# A nanobody against a Bacillaceae DNA polymerase

## The starting design

The starting design is a 126-residue nanobody (VHH) modelled against a loop and nearby helices of a Bacillaceae DNA polymerase.

Target sequence: MKTINIDIETYSSVDLAKSGVYRYVEADDFEVMLFAYSVDSGPVQVIDLANCESIPSEIEQAIFNENITKWAFNAQFERICLSKHFKRDLSPVDWRCTMVWSAYLGLPLSLEGAAMVTGADKQKLSEGKDLIRFFSIPCKPTKTNGGRTRNLKEHDPNRWERFKAYNRRDVETEIAIQEKLSKFPMPEAEWNNYFLDQLINDRGIKLDLELVAQAIKCDDLIRGELISRMKEITRLQPYERNY

Starting nanobody: QVQLVESGGGLVQAGGSLRLSCAVSGRIFDRSTVGWFRQAPGKEREFVATIYVAFGYTLYADSVKGRFTISRDTAKNMVFLQMNSLKIEDTALYYCAVKVRPAASLSDYLYGMDYWGQGTQVTVSS

Modelled complex:
Amino acid sequence: MKTINIDIETYSSVDLAKSGVYRYVEADDFEVMLFAYSVDSGPVQVIDLANCESIPSEIEQAIFNENITKWAFNAQFERICLSKHFKRDLSPVDWRCTMVWSAYLGLPLSLEGAAMVTGADKQKLSEGKDLIRFFSIPCKPTKTNGGRTRNLKEHDPNRWERFKAYNRRDVETEIAIQEKLSKFPMPEAEWNNYFLDQLINDRGIKLDLELVAQAIKCDDLIRGELISRMKEITRLQPYERNY
Amino acid sequence: QVQLVESGGGLVQAGGSLRLSCAVSGRIFDRSTVGWFRQAPGKEREFVATIYVAFGYTLYADSVKGRFTISRDTAKNMVFLQMNSLKIEDTALYYCAVKVRPAASLSDYLYGMDYWGQGTQVTVSS
């Protein structure tokens, strides 16, 4: 086993776009619901964690094995969510991000956009937004839904089966994108910049009160100042620090 | 570090053709997205066409589909806009622009271009 491609589906009451992944996984109701994977670009398997299925022990061991490269589209999300799920830290140095590779080539930063531009997209993926809205974020309580604030698999089993198919297809699409990108390999120096950026992000802005104090101007400026200082110290070109 | 030089503008009769060229300096051409934009007097700048240089994928504004063709020559670091069946409403200042992966951020991918040319005038007469 040399590589594993991963895509997960999660639930959290914390807004991912507003709060970022580190806050998202700290919600009391955070849950990894689906785990799709492919070993060495092979057939995709979907593990329905919400239906009491378990990630195979050899796959869990592979996730923690530094000699096995883990791939995901926006890999920070998978790494941080799975760290919380397993209650064990995952180092970024053996994770690679297909979104980062796409960005290196000036491509769209979405799975759908990157697939379209590379010619890897054979099917539309737009239905995934509706499924994520239904299962992955809170819903409004109504009389029809009995006042619930979260939709579970039993509330719409047909949509749940489509959600599993979506999870599988995202891994297949990432692999297809990687085949297209393989003609334009990202240099190892750029991967090293990504790893160091991820290590800095894992420590967060709380790493050094002096650094926070020096970046005193405003929310946007503070983020910009910290990124610039980290780039000078680390030679990294950070991606998506502003989740 | 990136310079853009447009050429090929001029005066042309309606129904005619014109070819704009954009020379892109720098080592980033193969990893870039290059676009053409236009601005008519008193109007906002609008998107015309773009090409993702690595894969040759193209996008067009609805107003120019079927009439304009964007293309690239990677050996010469050049992008072209072939404009056919020109209309009076195509009269504008045409800009070449380049988007590259910024060292600091992925957040400006959407519509922000990193470098702009000075523009070349296209005038379509009746």
């Amino acid at each position: 086993m040399k590589t594993i491609n991963i895509d997960i589906e999660t639930y959290s009451s914390v807004d991912l776009a507003k709060s970022g992944v580190y806050r998202y996984v700290e919600a009391d109701d955070f849950e990894v619901m689906l785990f799709a994977y492919s070993v060495d670009s092979g057939p995709v398997q979907v593990i329905d964690l919400a239906n009491c299925e378990s990630i195979p022990s050899e796959i869990e061991q592979a996730i923690f094995n530094e000699n096995i490269t883990k791939w995901a589209f926006n890999a920070q999300f998978e790494r941080i969510c799975l760290s919380k799920h397993f209650k064990r830290d995952l180092s970024p140095v053996d994770w690679r991000c297909t979104m980062v590779w796409s960005a290196y080539l000036g491509l769209p930063l979405s799975l759908e956009g990157a697939a379209m531009v590379t010619g890897a997209d054979k099917q539309k993926l737009s239905e995934g937004k509706d499924l994520i809205r239904f299962f992955s974020i809170p819903c409004k309580p109504t009389k029809t839904n009995g006042g619930r604030t979260r939709n579970l698999k039993e509330h719409d089993p047909n949509r749940w089966e489509r959600f599993k198919a979506y999870n599988r297809r995202d891994v297949e699409t990432e692999i297809a994108i990687q085949e297209k990108l393989s003609k334009f390999p990202m240099p190892e120096a750029e991967w090293n910049n990504y790893f160091l950026d991820q290590l800095i992000n894992d420590r967060g802005i709380k790493l050094d009160l002096e650094l926070v104090a020096q970046a005193i101007k405003c929310d946007d400026l503070i983020r910009g100042e910290l990124i610039s200082r980290m780039k000078e110290i680390t030679r990294l070109q950070p991606y998506e620090r502003n989740y | 570090q990136v310079q853009l030089v447009e050429s090929g503008g001029g005066l042309v009769q309606a129904g005619g053709s014109l070819r704009l060229s954009c020379a892109v300096s720098g080592r980033i051409f193969d990893r870039s997205t290059v676009g053409w934009f236009r601005q008519a007097p008193g109007k906002e700048r609008e998107f015309v066409a773009t090409i993702y240089v690595a894969f040759g994928y193209t996008l067009y504004a609805d107003s120019v589909k079927g009439r304009f063709t964007i293309s690239r020559d990677t050996a010469k670091n050049m992008v072209f806009l072939q404009m056919n069946s020109l209309k009076i409403e195509d009269t504008a200042l045409y800009y070449c622009a380049v988007k590259v992966r910024p060292a600091a951020s992925l957040s400006d991918y959407l519509y922000g271009m990193d470098y702009w040319g000075q523009g070349t005038q296209v005038t379509v007469s009746s």

Numbering is sequential along each chain, not an antibody scheme. Mutations are always in the binder, and target residues are identified as such.

CDR1 hydrogen-bonds to the target's backbone at Tyr104 and Gly106. CDR2 rests on a largely hydrophobic patch that includes target Leu107, Val117 and Phe184, while CDR3 reaches target Met99, Ala103 and Leu109.

All structures and mutation effects here come from computational prediction, not measurement. Each mutant is built on and compared with the reference, the best design up to that point.

## The CDR1 and CDR2 face

T33D+Y57V replaces a threonine bonded to the backbone of target Gly106 and a tyrosine lying against target Met116 and Val117. The predicted verdict is strongly destabilizing for binding. No reliable pose emerges; a charge near the backbone or the missing ring could be responsible.

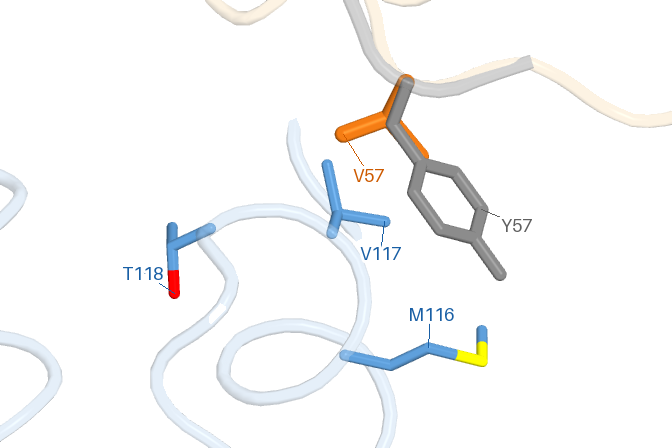
Y57V overlaid on the reference pose near target Met116, Val117 and Thr118, with the old side chain gray, the new one orange and the target blue. Dashes in these pictures mark polar contacts in a single prediction; the discussion ignores those that don't recur across predictions.

F55W+S105G changes Phe55, nestled among target Leu107, Thr118, Lys180, Leu181 and Phe184, and Ser105, which has no lasting contact. The prediction: a far worse binder. Its placement is uncertain, perhaps because tryptophan is too bulky, though glycine may also loosen CDR3.

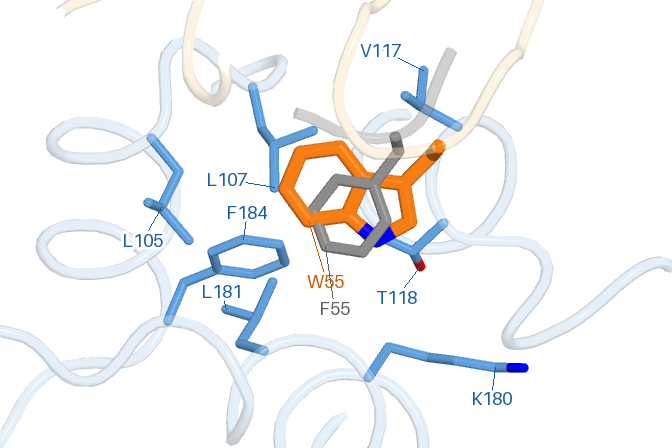
F55W among target Leu107, Thr118, Lys180, Leu181 and Phe184.

R31F+Y52D alters Arg31, which bonds to the backbone of target Tyr104 and leans on that residue and Leu105. It also alters Tyr52, which covers target Gly106 to Pro108 and Val117. Think of it as a large predicted downgrade. No dependable pose forms, plausibly because phenylalanine cannot make arginine's hydrogen bond and aspartate suits a nonpolar surface poorly.

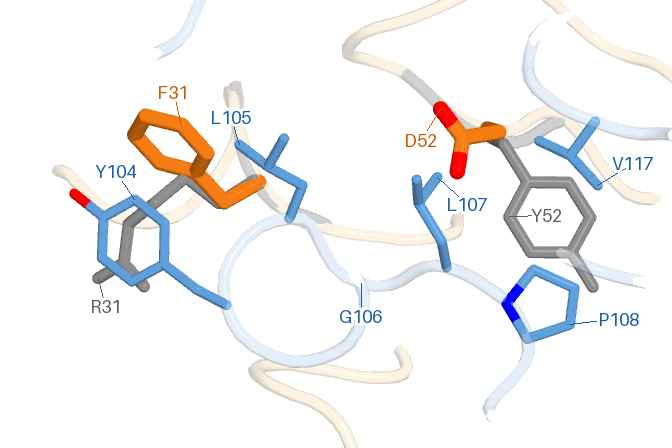
R31F+Y52D overlaid on the reference pose beside target Tyr104 to Pro108 and Val117.

## Around the target's Gly106 to Ser110 loop

A103P+G112D changes two CDR3 residues with no regular target contact. It is computed to stabilize binding and becomes the reference. The pose shifts: Pro103 meets target Leu107 and Pro108 and forms a backbone hydrogen bond with target Leu109, while binder Pro102 settles against target Ala103 and Leu109. Binder Thr33 and Tyr109 lose their contacts. Proline may stiffen CDR3 into a useful shape, though Asp112 could contribute without touching the target.

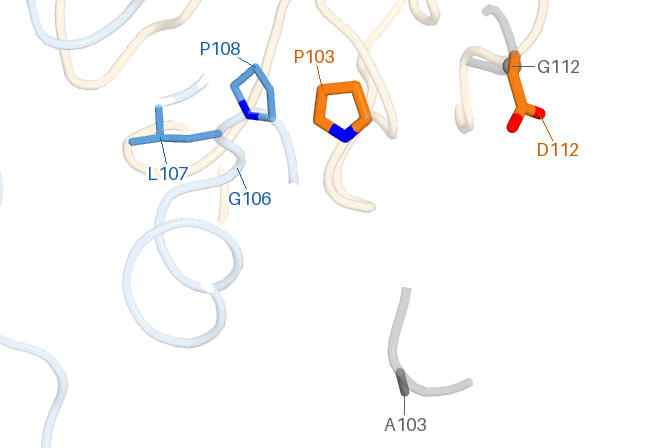
A103P+G112D shown with target Gly106, Leu107 and Pro108.

Y52F removes the hydroxyl from a ring resting on target Leu107, Pro108 and Val117. The result is a predicted worse binder. Phenylalanine keeps the same partners, so the contacts do not explain the decline.

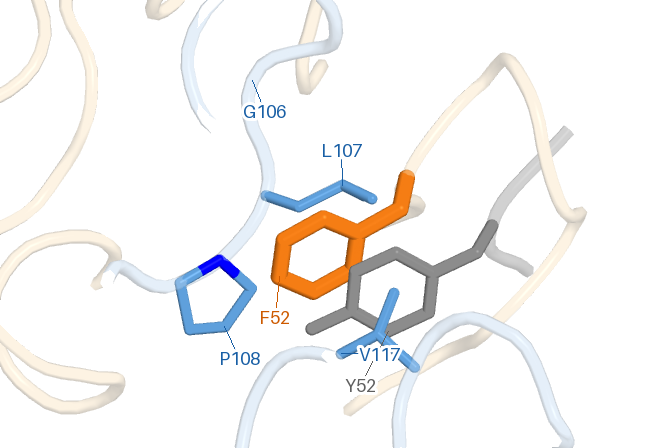
Y52F beside target Gly106, Leu107, Pro108 and Val117.

A54I enlarges an alanine that only grazes target Leu105 and Phe184. Count it as a predicted upgrade, and the new reference. Ile54 sits against target Phe184, probably filling hydrophobic space that alanine leaves open, although binder Tyr52 slips off target Leu107.

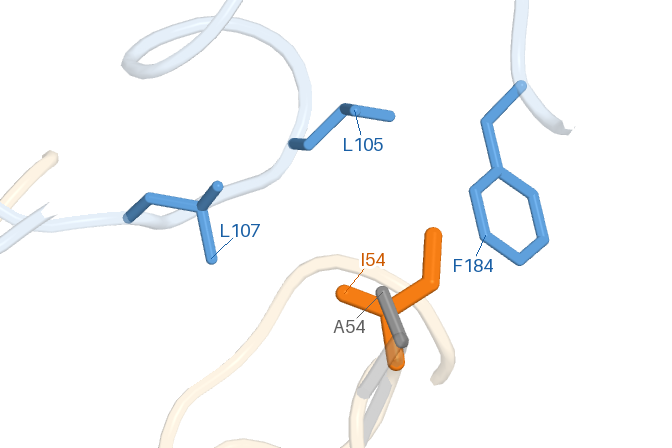
A54I near target Leu105, Leu107 and Phe184.

I28T+A104P changes Ile28, which has no steady partner, and Ala104, which brushes target Leu109 and Ser110. The computed effect on binding is about neutral, and the reference stays. Pro104 gains a backbone bond with target Leu109 and binder Tyr52 regains target Leu107, with no clear net benefit.

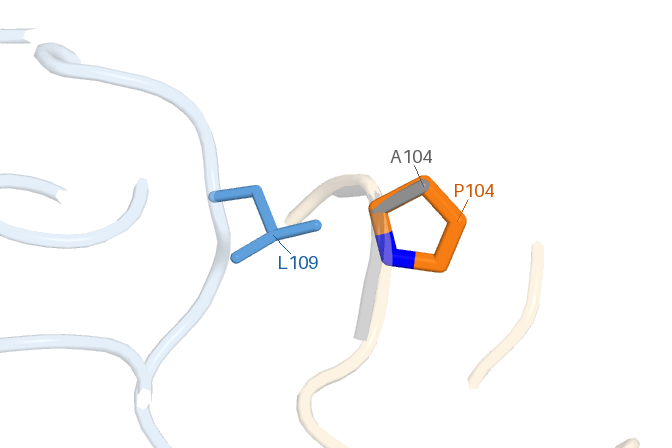
A104P next to target Leu109.

Y52F is tried again, with Tyr52 now touching target Pro108 and Val117. The prediction: a worse binder. Both contacts persist, leaving the cause unclear.

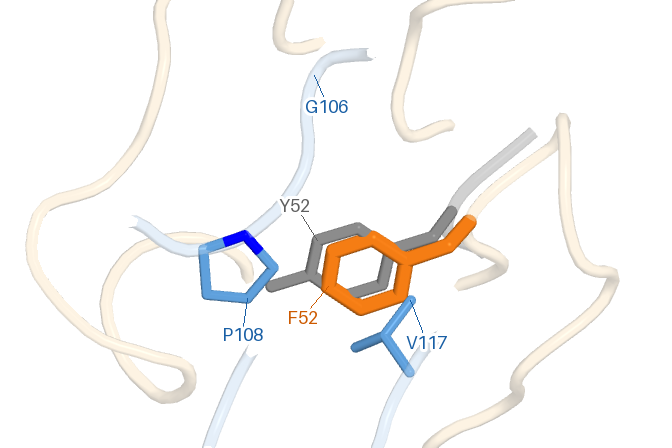
Y52F with target Gly106, Pro108 and Val117.

R31K+L106T swaps the arginine at target Tyr104 and Leu105 and a leucine resting on target Met116. It amounts to a modelled downgrade. Lys31 still bonds to target Tyr104, but no longer to its backbone. Thr106 touches target Gly113 instead of Met116, and binder Phe55 loses target Val117. Either shorter side chain may fit less well.

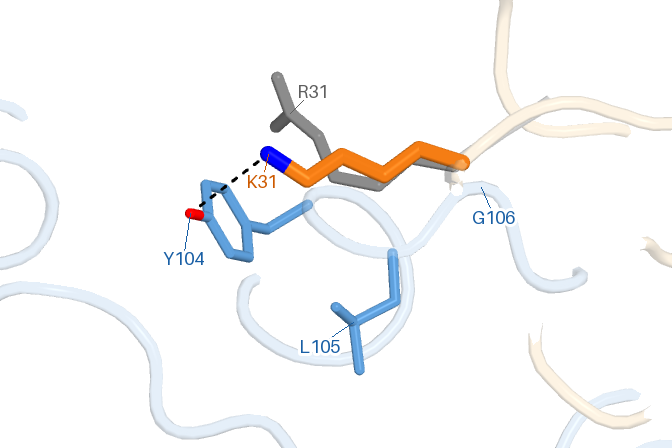
R31K beside target Tyr104, Leu105 and Gly106.

A104P+S105D+S107D+L110K reworks CDR3. Ala104 lightly touches target Leu109 and Ser110, Ser105 skims target Pro108, and the other two have no consistent contact. The predicted effect is stabilizing, and this mutant becomes the reference. Pro104 makes backbone bonds with target Leu109 and Ser110, and Asp105 bonds to that serine too. Asp107 and Lys110 stay clear of the target. Closer pairing with the loop may explain the gain, but no single mutation can be credited.

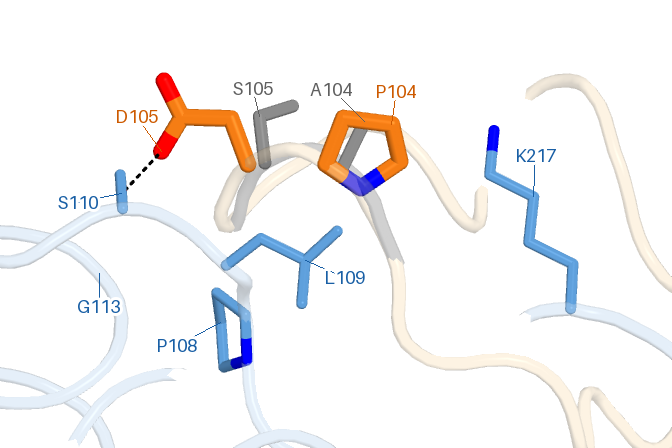
A104P+S105D near target Pro108, Leu109 and Ser110.

## The aromatic contacts and their neighbors

Y57R+D105R replaces the ring on target Met116 and Val117 and the aspartate bonded to target Ser110. The model gives a much worse binder. Arg57 keeps both partners, but Arg105 merely brushes target Pro108, and binder Pro104 loses its bond to target Leu109. Disturbed loop pairing or poorer packing at position 57 may be the cause.

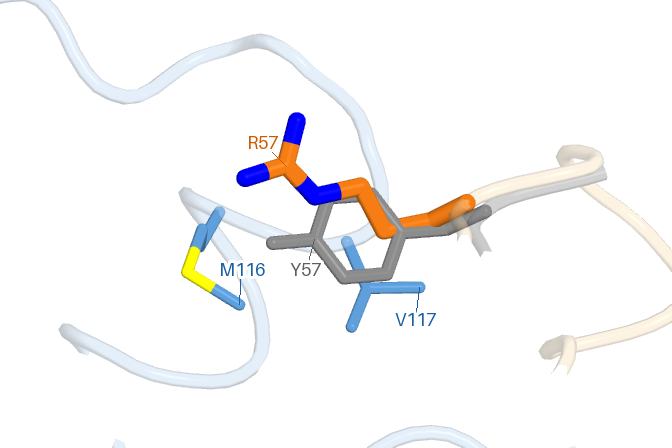
Y57R against target Met116 and Val117.

Y52F+M113Y changes the tyrosine on target Pro108 and Val117 and a methionine with no stable contact. Think of it as an expected upgrade; it becomes the reference. Phe52 adds target Leu107, while Tyr113 stays off the target. Binder Pro102 and Tyr109 engage target Gly106, and Pro104 adds a bond to target Ser110. Binder Pro103 loses its packing and Asp105 its hydrogen bond. Since Y52F alone is unfavorable in earlier backgrounds, the gain may depend on Tyr113 or the reworked CDR3.

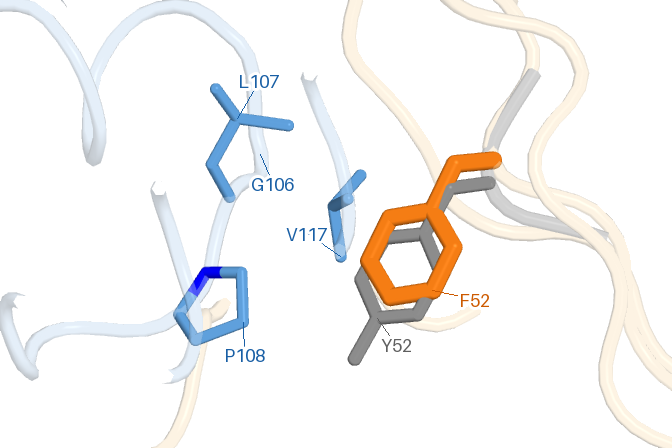
Y52F alongside target Gly106 to Pro108 and Val117.

F55K replaces the ring surrounded by target Leu107, Val117, Thr118, Lys180, Leu181 and Phe184. It is predicted to be severely destabilizing. The model finds no convincing pose, probably because a flexible, charged chain cannot stand in for a ring in this mostly hydrophobic pocket.

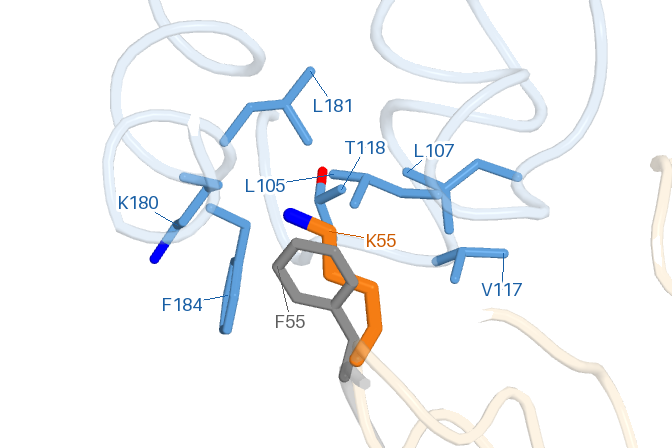
F55K overlaid on the reference pose among target Leu107, Val117, Lys180, Leu181 and Phe184.

Y57E+P104Y changes the tyrosine on target Met116 and Val117 and the proline whose backbone bonds to target Ser110. The prediction: a far worse binder. Binder Tyr104 bonds to and lies against target Leu109 and Ser110, but Glu57 loses target Met116, Phe52 loses target Leu107, and binder Tyr109 loses its backbone partners. Added contact at one position apparently cannot offset these losses.

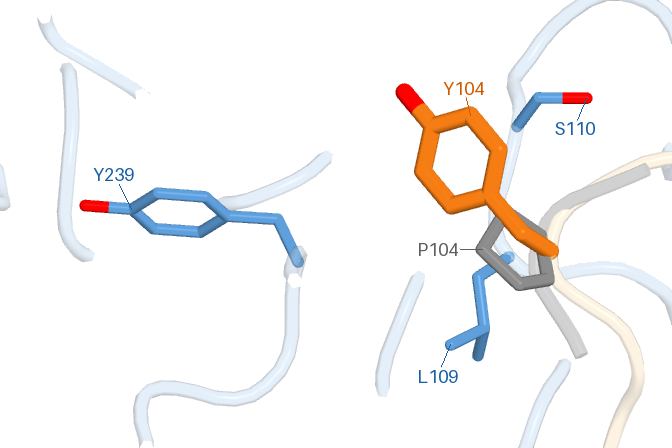
P104Y near target Leu109, Ser110 and Tyr239.

R31M+F52R replaces the arginine bonded to target Tyr104 and the ring on target Leu107, Pro108 and Val117. Consider it a steep computed downgrade. Met31 keeps only target Leu105. Arg52 bonds to the backbone of target Gly106 but gives up Leu107, and binder Pro102 loses its packing. One new hydrogen bond seems poor compensation.

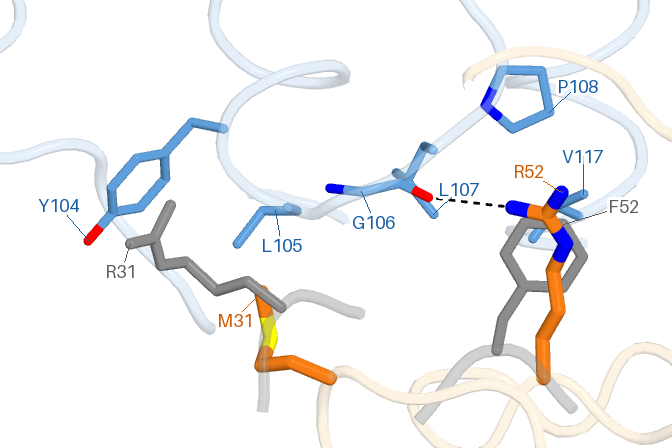
R31M+F52R beside target Tyr104 to Pro108 and Val117.

R31I+Y109D changes the same arginine and binder Tyr109, which bonds to the backbone of target Gly106 and Leu107 and rests on target Pro108. The predicted verdict is destabilizing. Ile31 touches only target Leu105, and Asp109 has no persistent contact. Binder Asp105 regains target Ser110, but losing hydrogen bonds at both mutated positions probably matters more.

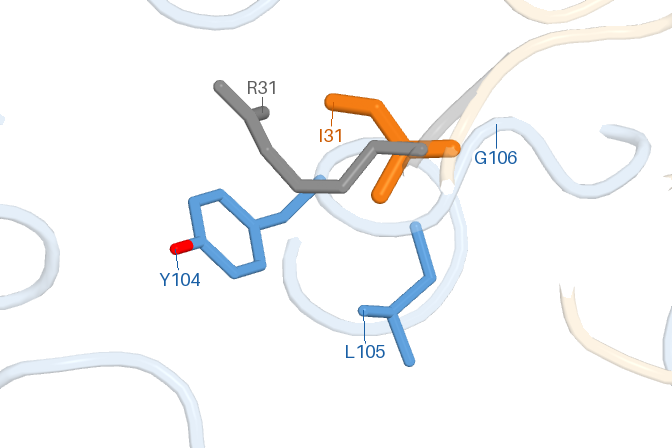
R31I near target Tyr104, Leu105 and Gly106.

## The resulting design

The best design overall is the Y52F+M113Y mutant, which also carries A54I, A103P, A104P, S105D, S107D, L110K and G112D. It has a confidently modelled interface and is predicted to bind far better than the starting design.

Final nanobody: QVQLVESGGGLVQAGGSLRLSCAVSGRIFDRSTVGWFRQAPGKEREFVATIFVIFGYTLYADSVKGRFTISRDTAKNMVFLQMNSLKIEDTALYYCAVKVRPPPDLDDYKYDYDYWGQGTQVTVSS

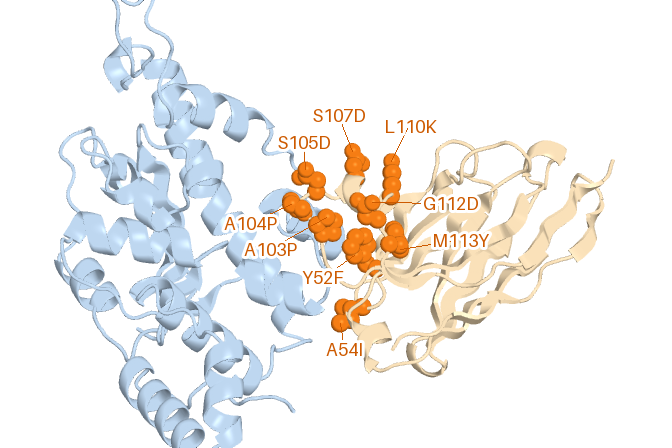
The final complex, with the target pale blue, the binder pale orange and side chains that differ from the start as orange spheres.

## What the target wants

The predictions favor a hydrophobic CDR2. Binder Phe55 fills the pocket around target Leu107, Leu181 and Phe184, with Ile54 beside it. Tyr57 covers target Met116 and Val117, and an aromatic ring at 52 covers target Pro108. Whether tyrosine or phenylalanine does better at 52 appears to depend on the rest of the binder.

They also favor hydrogen bonds to the target's backbone. Binder Arg31 holds target Tyr104, and binder Tyr109 holds target Gly106 and Leu107. The run of binder prolines at 102 to 104 follows the target loop and pairs with its Leu109 and Ser110, while binder Leu106 adds packing on target Met116.

The predictions argue against charges at binder positions 52, 55 and 57, a bulkier ring at 55, and replacing Arg31 or Tyr109. Only the warning about lysine at 55 rests on a single mutation; the others come from combined changes and are less certain.